Researcher: The target is a DUF3558 domain-containing protein from Pseudonocardiaceae: MTALALAPAVSACANPIKGDPIPAAGFYGSDPQPPTAPRTSEPQVPQPRRVDGIDPCTLFTPEEFARVGGAVGPPRPGTPLPSTCSYALGGGPEDAVGAGFHLPYAEVVKRQPQGAPVAVDGHSTWLYCELVDVHQTCTASTAVSQDRTLLTLLSKQGATAADTADQLFALTTSALRRLPPA

The starting design is a 72-residue minibinder: MPDLTEDEYFRLFFEFFEAQDSGSGRLSPRLRRYLASLSPPEQRAFMRRLRREAREAAPFRPLPRHIRDLVA

Predicted structure:
Amino acid sequence: MTALALAPAVSACANPIKGDPIPAAGFYGSDPQPPTAPRTSEPQVPQPRRVDGIDPCTLFTPEEFARVGGAVGPPRPGTPLPSTCSYALGGGPEDAVGAGFHLPYAEVVKRQPQGAPVAVDGHSTWLYCELVDVHQTCTASTAVSQDRTLLTLLSKQGATAADTADQLFALTTSALRRLPPA
Amino acid sequence: MPDLTEDEYFRLFFEFFEAQDSGSGRLSPRLRRYLASLSPPEQRAFMRRLRREAREAAPFRPLPRHIRDLVA
């Protein structure tokens, strides 16, 4: 009487849904769509900024560090990328904040397809957050010209993506406004 | 003897740091090739530099891992 239950129920067991790990960032990372390949879209850059000759270690102020846990120790230029500067934060081991200049916006979008578009003072910004072990780590790549981004980074132990991104946007806005006009 | 540009050095350092962070400990093929171009004293000096800089970068460990796809 129960022979049918064997085959059909077993075929439903092709359940491959491994409890994969995205739940922590899943809601925030469920932005409307992954980016499609851009055609001709260029980033929005309402106020182009000059970045040549700007020392990345000057992009944040001590008051801004205090809002994210306070800087401990000296700035470390060239971390995590050559044209960046980072500071260890006092909120926990391996907590850090950084800023600098990097790839064109379109290239960042191609390399970080899991990120999402946002805006900082109308400038196209690519936000990407992920958990790196126990650290919520976010980058924002804000277009300051057609070929350069202001890259800002914040990593905090045990933080949510939403909280980390909110703090990073405040830092990014301040750093962007500090850059001279092109 | 071969001089490295800043970008070339950074790439070797980054691969070294990432391998240390992941626990593999393996030297990347690119790093092994570069070391093979050096004399033994130069190899030791270069590795001391890499290890020193990796210790200094360790407090920032989540950042390099997060931006690895942005490395030139």

How does it sit?

Modeller: Every structure and binding outcome here is computed, not measured. The binder's fourth helix and the loop residue Phe60 lie across the target's strands and adjoining loops. Its first helix meets the target loop from Pro80 to Pro82, and its third reaches target Arg76.

Researcher: The first step is F10H+L63F+A72V. Phe10 rests on that target loop, Leu63 touches target Pro80, Ala96 and Leu153, and Ala72 grazes target Arg111. Would you keep the variant or drop it?

Modeller: Keep it; predicted binding improves, making it the running best. His10 adds a hydrogen bond to target Pro80's backbone, and Phe63 reaches further across the target's strands, to Ser86, Val97 and Ser155. Val72 stays marginal, and binder Pro64 loosens from target Pro80. The new bond or the broader packing may help, but neither is isolated.

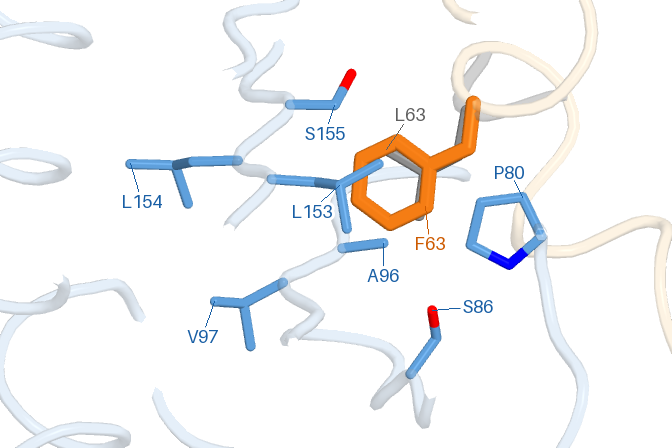
L63F, with the old side chain gray, the new one orange, and target residues including Pro80, Ala96 and Leu153 blue. Dashes in these pictures mark polar contacts in a single prediction; the text follows the consensus of the predictions, so the two can differ.

Researcher: Glu6 leans on target Pro82, Asp7 brushes it, and Glu53 grazes target Arg76. Does E6A+D7N+E53D reduce affinity?

Modeller: No, predicted affinity stays about level, and the running best stands. Ala6 gives up packing while Asp53 forms a salt bridge with target Arg76, so the effects may cancel.

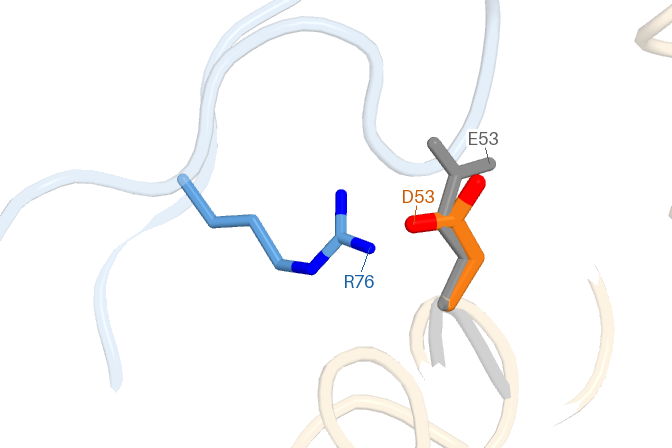
E53D beside target Arg76.

Researcher: E6Q+F60Y+I67R changes Glu6, on target Pro82; Phe60, among target Arg76, Tyr87 and Ala96; and Ile67, on target Pro80 and Leu81. Does it retain, exceed or fall short of the running best's binding?

Modeller: It falls far short in the prediction, with no reliable placement. A hydroxyl at 60 or a charge at 67 may be costly to bury.

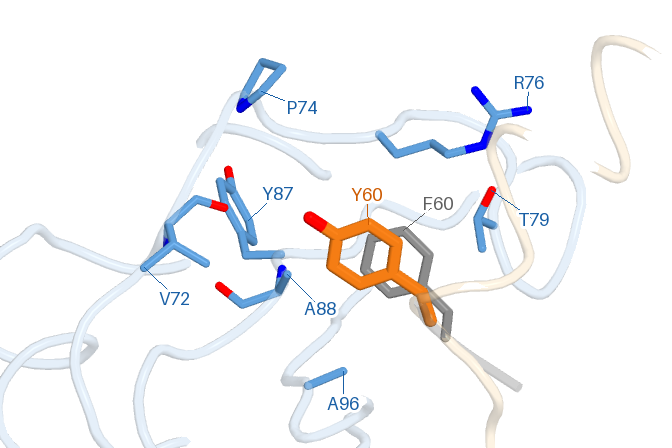
F60Y laid onto the earlier pose, near target Arg76, Tyr87 and Ala96.

Researcher: His10 bonds to target Pro80, Ala57 grazes target Arg76, and His66 hydrogen-bonds to target Glu130, Thr139 and the Tyr128 backbone. Is H10F+A57S+H66A a gain-of-affinity change?

Modeller: No, it reduces predicted affinity. Both histidines' hydrogen bonds vanish, Ala66 holds only target Thr137, and Ser57 stays peripheral. Those losses probably outweigh a new salt bridge from binder Arg68 to target Glu130.

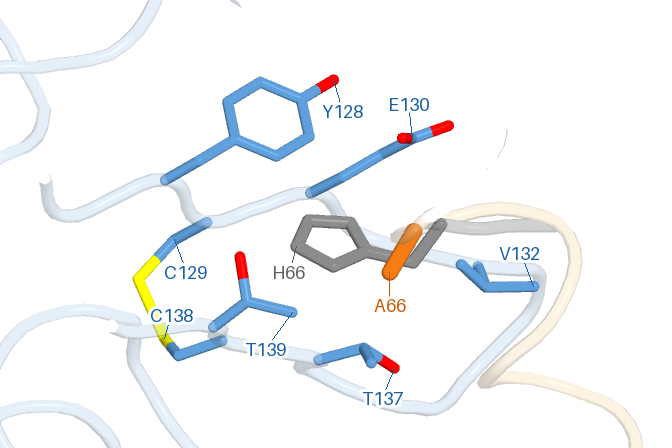
H66A with target Tyr128, Glu130, Thr137 and Thr139.

Researcher: Glu53 is near target Arg76, Phe60 presses against it and the strands, and Pro62 touches target Glu94, Val132 and His135. Does E53Y+F60A+P62V improve binding?

Modeller: No, modelled binding is far worse, and the docking is uncertain. Removing the ring likely leaves a gap, and replacing proline may loosen the start of the fourth helix.

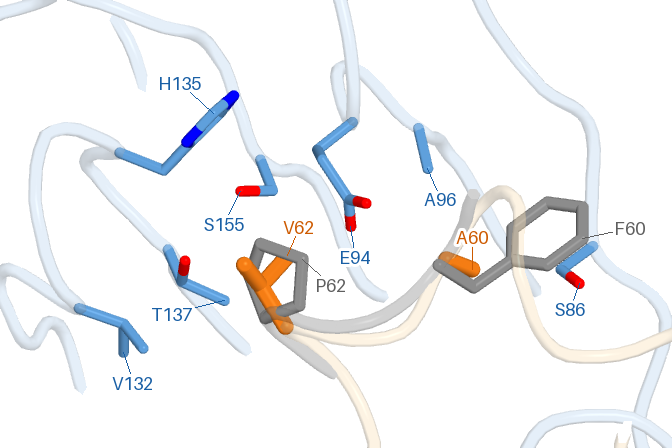
F60A+P62V with target Ser86, Glu94, Ala96 and Val132.

Researcher: Ala58 skims target Glu94, Phe63 covers the strands around target Leu153, and Val72 skims target Arg111. Would I regret ordering A58R+F63L+V72A?

Modeller: Probably; predicted binding gets worse. Leu63 covers a smaller patch, Ala72 has no lasting contact, and Arg58 hardly engages. Reduced packing at 63 may contribute, though the swaps can't be separated.

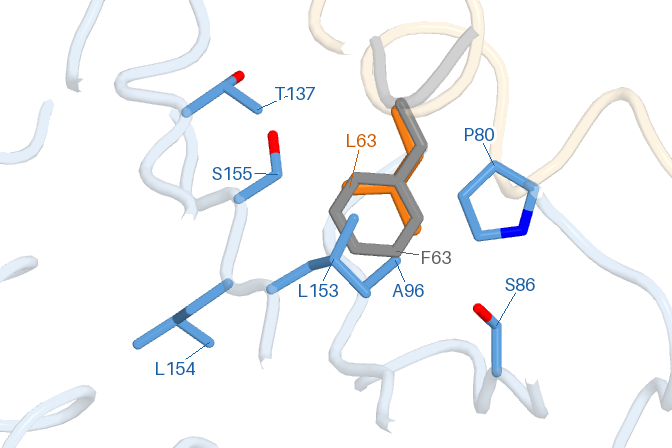
F63L with target Pro80, Ala96 and Leu153.

Researcher: E6W+F63L+H66W alters Glu6 on target Pro82, Phe63 on the strands, and His66 with its hydrogen bonds. Keep or drop?

Modeller: Drop it; computed binding suffers badly, and no dependable pose emerges. Tryptophan is plausibly too bulky for His66's polar site.

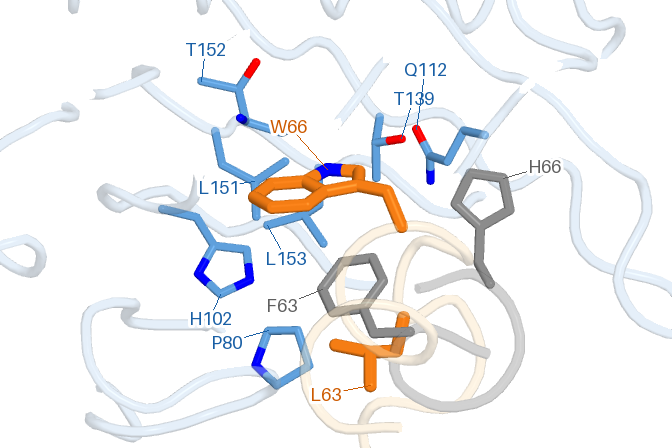
H66W+F63L laid onto the earlier pose, near target Pro80, Thr139 and Leu153.

Researcher: Ile67 touches target Pro80 and Leu81, Leu70 nestles against target His102 and Val108, and Val71's backbone bonds to target Arg111. Does I67K+L70F+V71Q reduce affinity?

Modeller: Yes, predicted affinity drops sharply, with no trustworthy contacts to read. Lysine may suit the nonpolar loop poorly, and a ring at 70 may crowd its site.

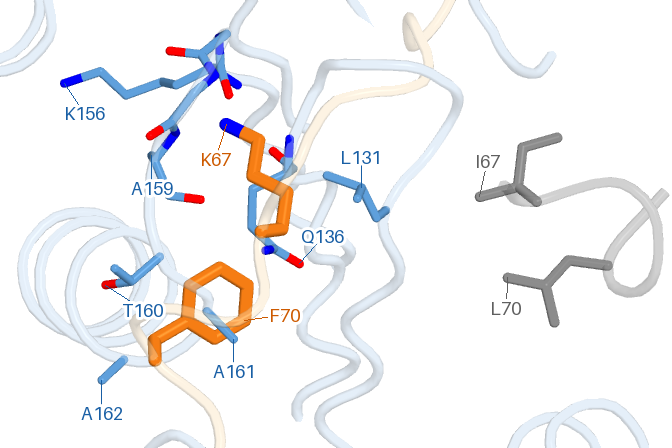
L70F+I67K laid onto the earlier pose, with target Leu131, Gln136 and Lys156.

Researcher: Arg61 forms a salt bridge with target Glu94, while Glu53 and Val72 graze target Arg76 and Arg111 respectively. Does E53D+R61Y+V72E match, exceed or fall short of the running best?

Modeller: Its predicted binding falls far short, and the binder sits differently. Tyr61 meets target Leu81, Thr139 and Gln112, Asp53 brushes target Pro80, and Glu72 lies near the like-charged target Asp133. Losing the bridge may help unseat the original pose.

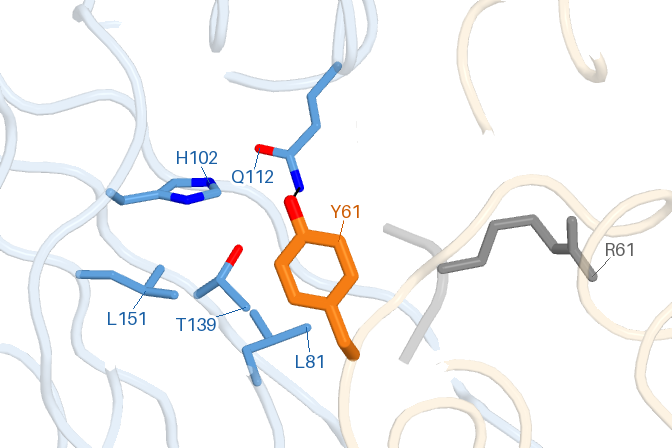
R61Y, with the old binder laid onto the new pose, near target Leu81, Gln112 and Thr139.

Researcher: His10 bonds to target Pro80, Phe63 spans the strands, and Arg65 touches target Val132 and pairs with target Asp133. Does H10F+F63L+R65A gain affinity?

Modeller: No, modelled affinity is much lower. The hydrogen bond and salt bridge go, Leu63 covers less, and binder Asp69 and Leu70 lose their hold on target Arg111. Several losses probably add up.

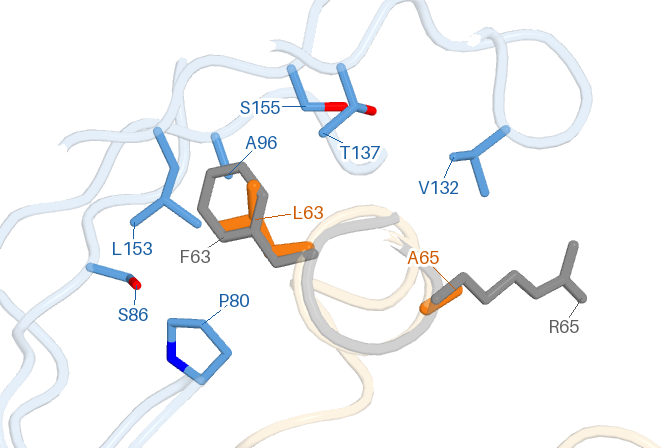
F63L+R65A with target Pro80, Val132 and Leu153.

Researcher: Asp7 and Pro64 only brush target Pro82 and Pro80 respectively, while Asp69 leans on target Arg111 and bonds to it through the backbone. Does D7N+P64L+D69G improve binding?

Modeller: Yes, in the prediction, and it becomes the running best. Leu64 rests against target Pro80, Gly69 keeps the backbone bond, and Asn7 remains marginal, though binder Glu56 and Leu70 shed some packing. Leucine's nonpolar contact is a plausible contributor, but this step doesn't isolate it.

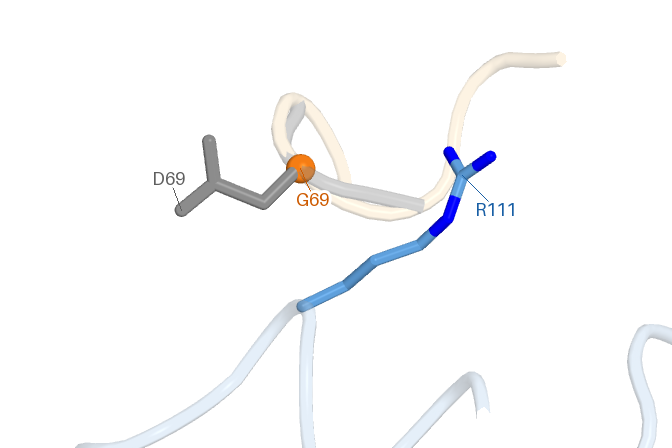
D69G beside target Arg111.

Researcher: Phe60 and Phe63 cover the target's strands, and Ile67 its Pro80 loop. Is F60V+F63D+I67H something I'd regret ordering?

Modeller: Probably; expected binding is far worse, with no convincing placement. Shrinking one hydrophobic side chain and making the others polar likely dismantles the interface core.

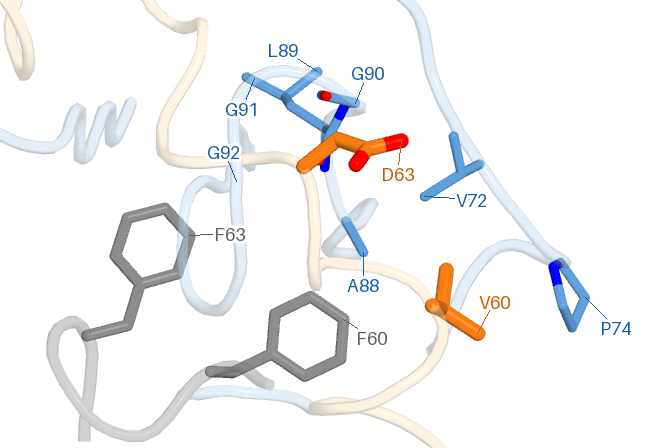
F63D+F60V laid onto the earlier pose, with target Pro74, Ala88 and Leu89.

Researcher: Ala57 grazes target Arg76, Phe60 lies against it, and His66 bonds to target Glu130 and Thr139. Would you keep A57Y+F60S+H66Y?

Modeller: Drop it; predicted binding suffers greatly, and the pose is unresolved. Serine presumably can't fill Phe60's space, nor tyrosine reproduce His66's bonding geometry.

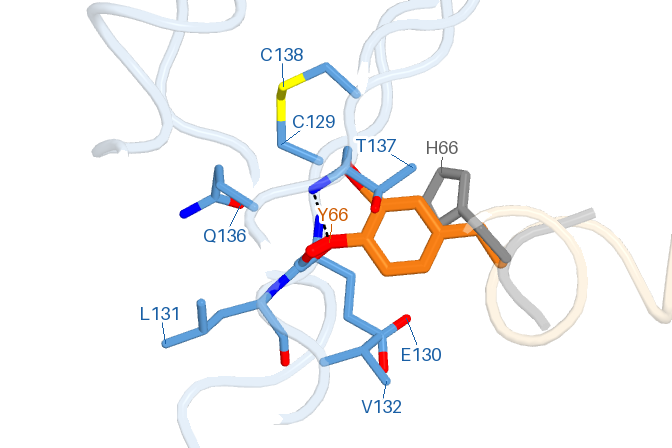
H66Y with target Cys129, Glu130 and Thr137.

Researcher: Phe60 touches target Tyr87 and Ala96, Pro62 target Val132, and Leu70 target Val108 and Arg111. Does F60Q+P62T+L70K reduce affinity?

Modeller: Yes, computed affinity falls steeply, leaving no credible pose. Each swap makes a packing residue polar, and Lys70 might also repel target Arg111.

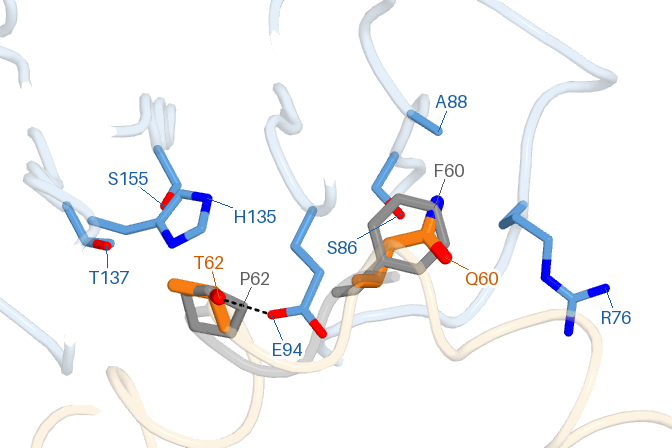
F60Q+P62T with target Arg76, Ala88, Glu94 and His135.

Researcher: Glu56 forms a salt bridge with target Arg76, Ala57 skims that arginine, and Phe63 spans the strands. Does E56D+A57K+F63V retain, exceed or fall short of the running best's binding?

Modeller: It is predicted to roughly retain it, so the running best stays. Asp56 loses the bridge and Val63 holds only target Leu153, but Lys57 bonds to target Gly78's backbone and touches target Thr79. That may compensate, or broad coverage at 63 may matter less than it appears.

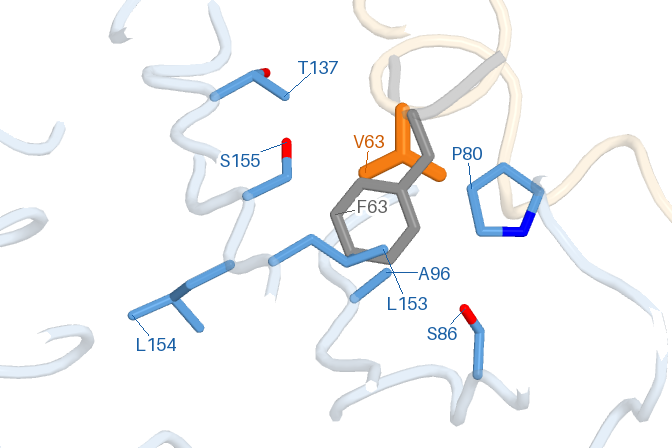
F63V with target Pro80, Ala96 and Leu153.

Researcher: Pro41 has no lasting target contact, Ala58 grazes target Glu94, and Arg65 pairs with target Asp133. Is P41R+A58Q+R65A a gain-of-affinity change?

Modeller: No, predicted affinity is about unchanged, and the swaps aren't carried forward. Arg41 and Gln58 add no firm contact, and Ala65 merely brushes target Val132, suggesting that this salt bridge is dispensable here.

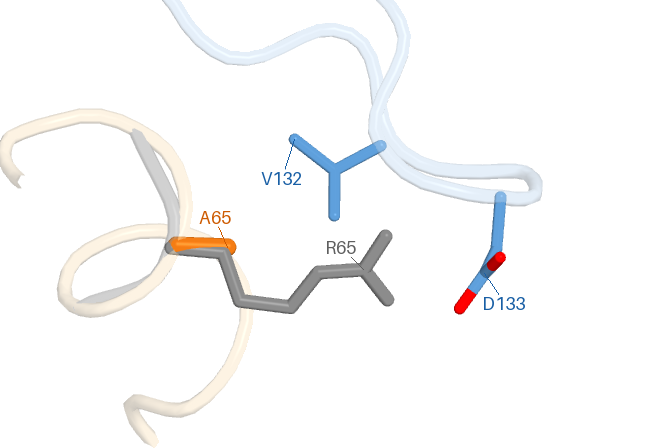
R65A with target Val132 and Asp133.

Researcher: Which design is best overall?

Modeller: The one carrying D7N+F10H+L63F+P64L+D69G+A72V, with a confidently modelled interface and far better predicted binding than the start: MPDLTENEYHRLFFEFFEAQDSGSGRLSPRLRRYLASLSPPEQRAFMRRLRREAREAAPFRPFLRHIRGLVV

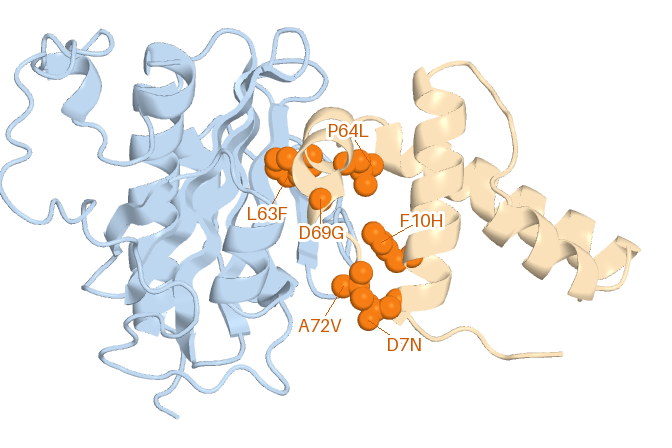
The final complex, with the target pale blue, the binder pale orange, and side chains that differ from the start as orange spheres.

Researcher: What does this target want from a binder?

Modeller: The predictions favor a hydrophobic face on and around the binder's fourth helix: Phe60, Pro62 and Phe63 over the target's strands, Leu64 and Ile67 against target Pro80, and Leu70 beside target Val108. Position 63 has some latitude, since valine is tolerated alongside Asp56 and Lys57. They also favor well-placed polar partners: binder His66 for target Tyr128, Glu130 and Thr139, binder His10 for target Pro80's backbone, binder Arg61 for target Glu94, and backbone bonds from binder positions 69 and 71 to target Arg111.

They disfavor variants that replace Phe60 or His66, or put charged or polar side chains on that hydrophobic face, while binder positions 6, 7, 58 and 65 look more forgiving. Because the swaps come in groups, each position's role remains an inference.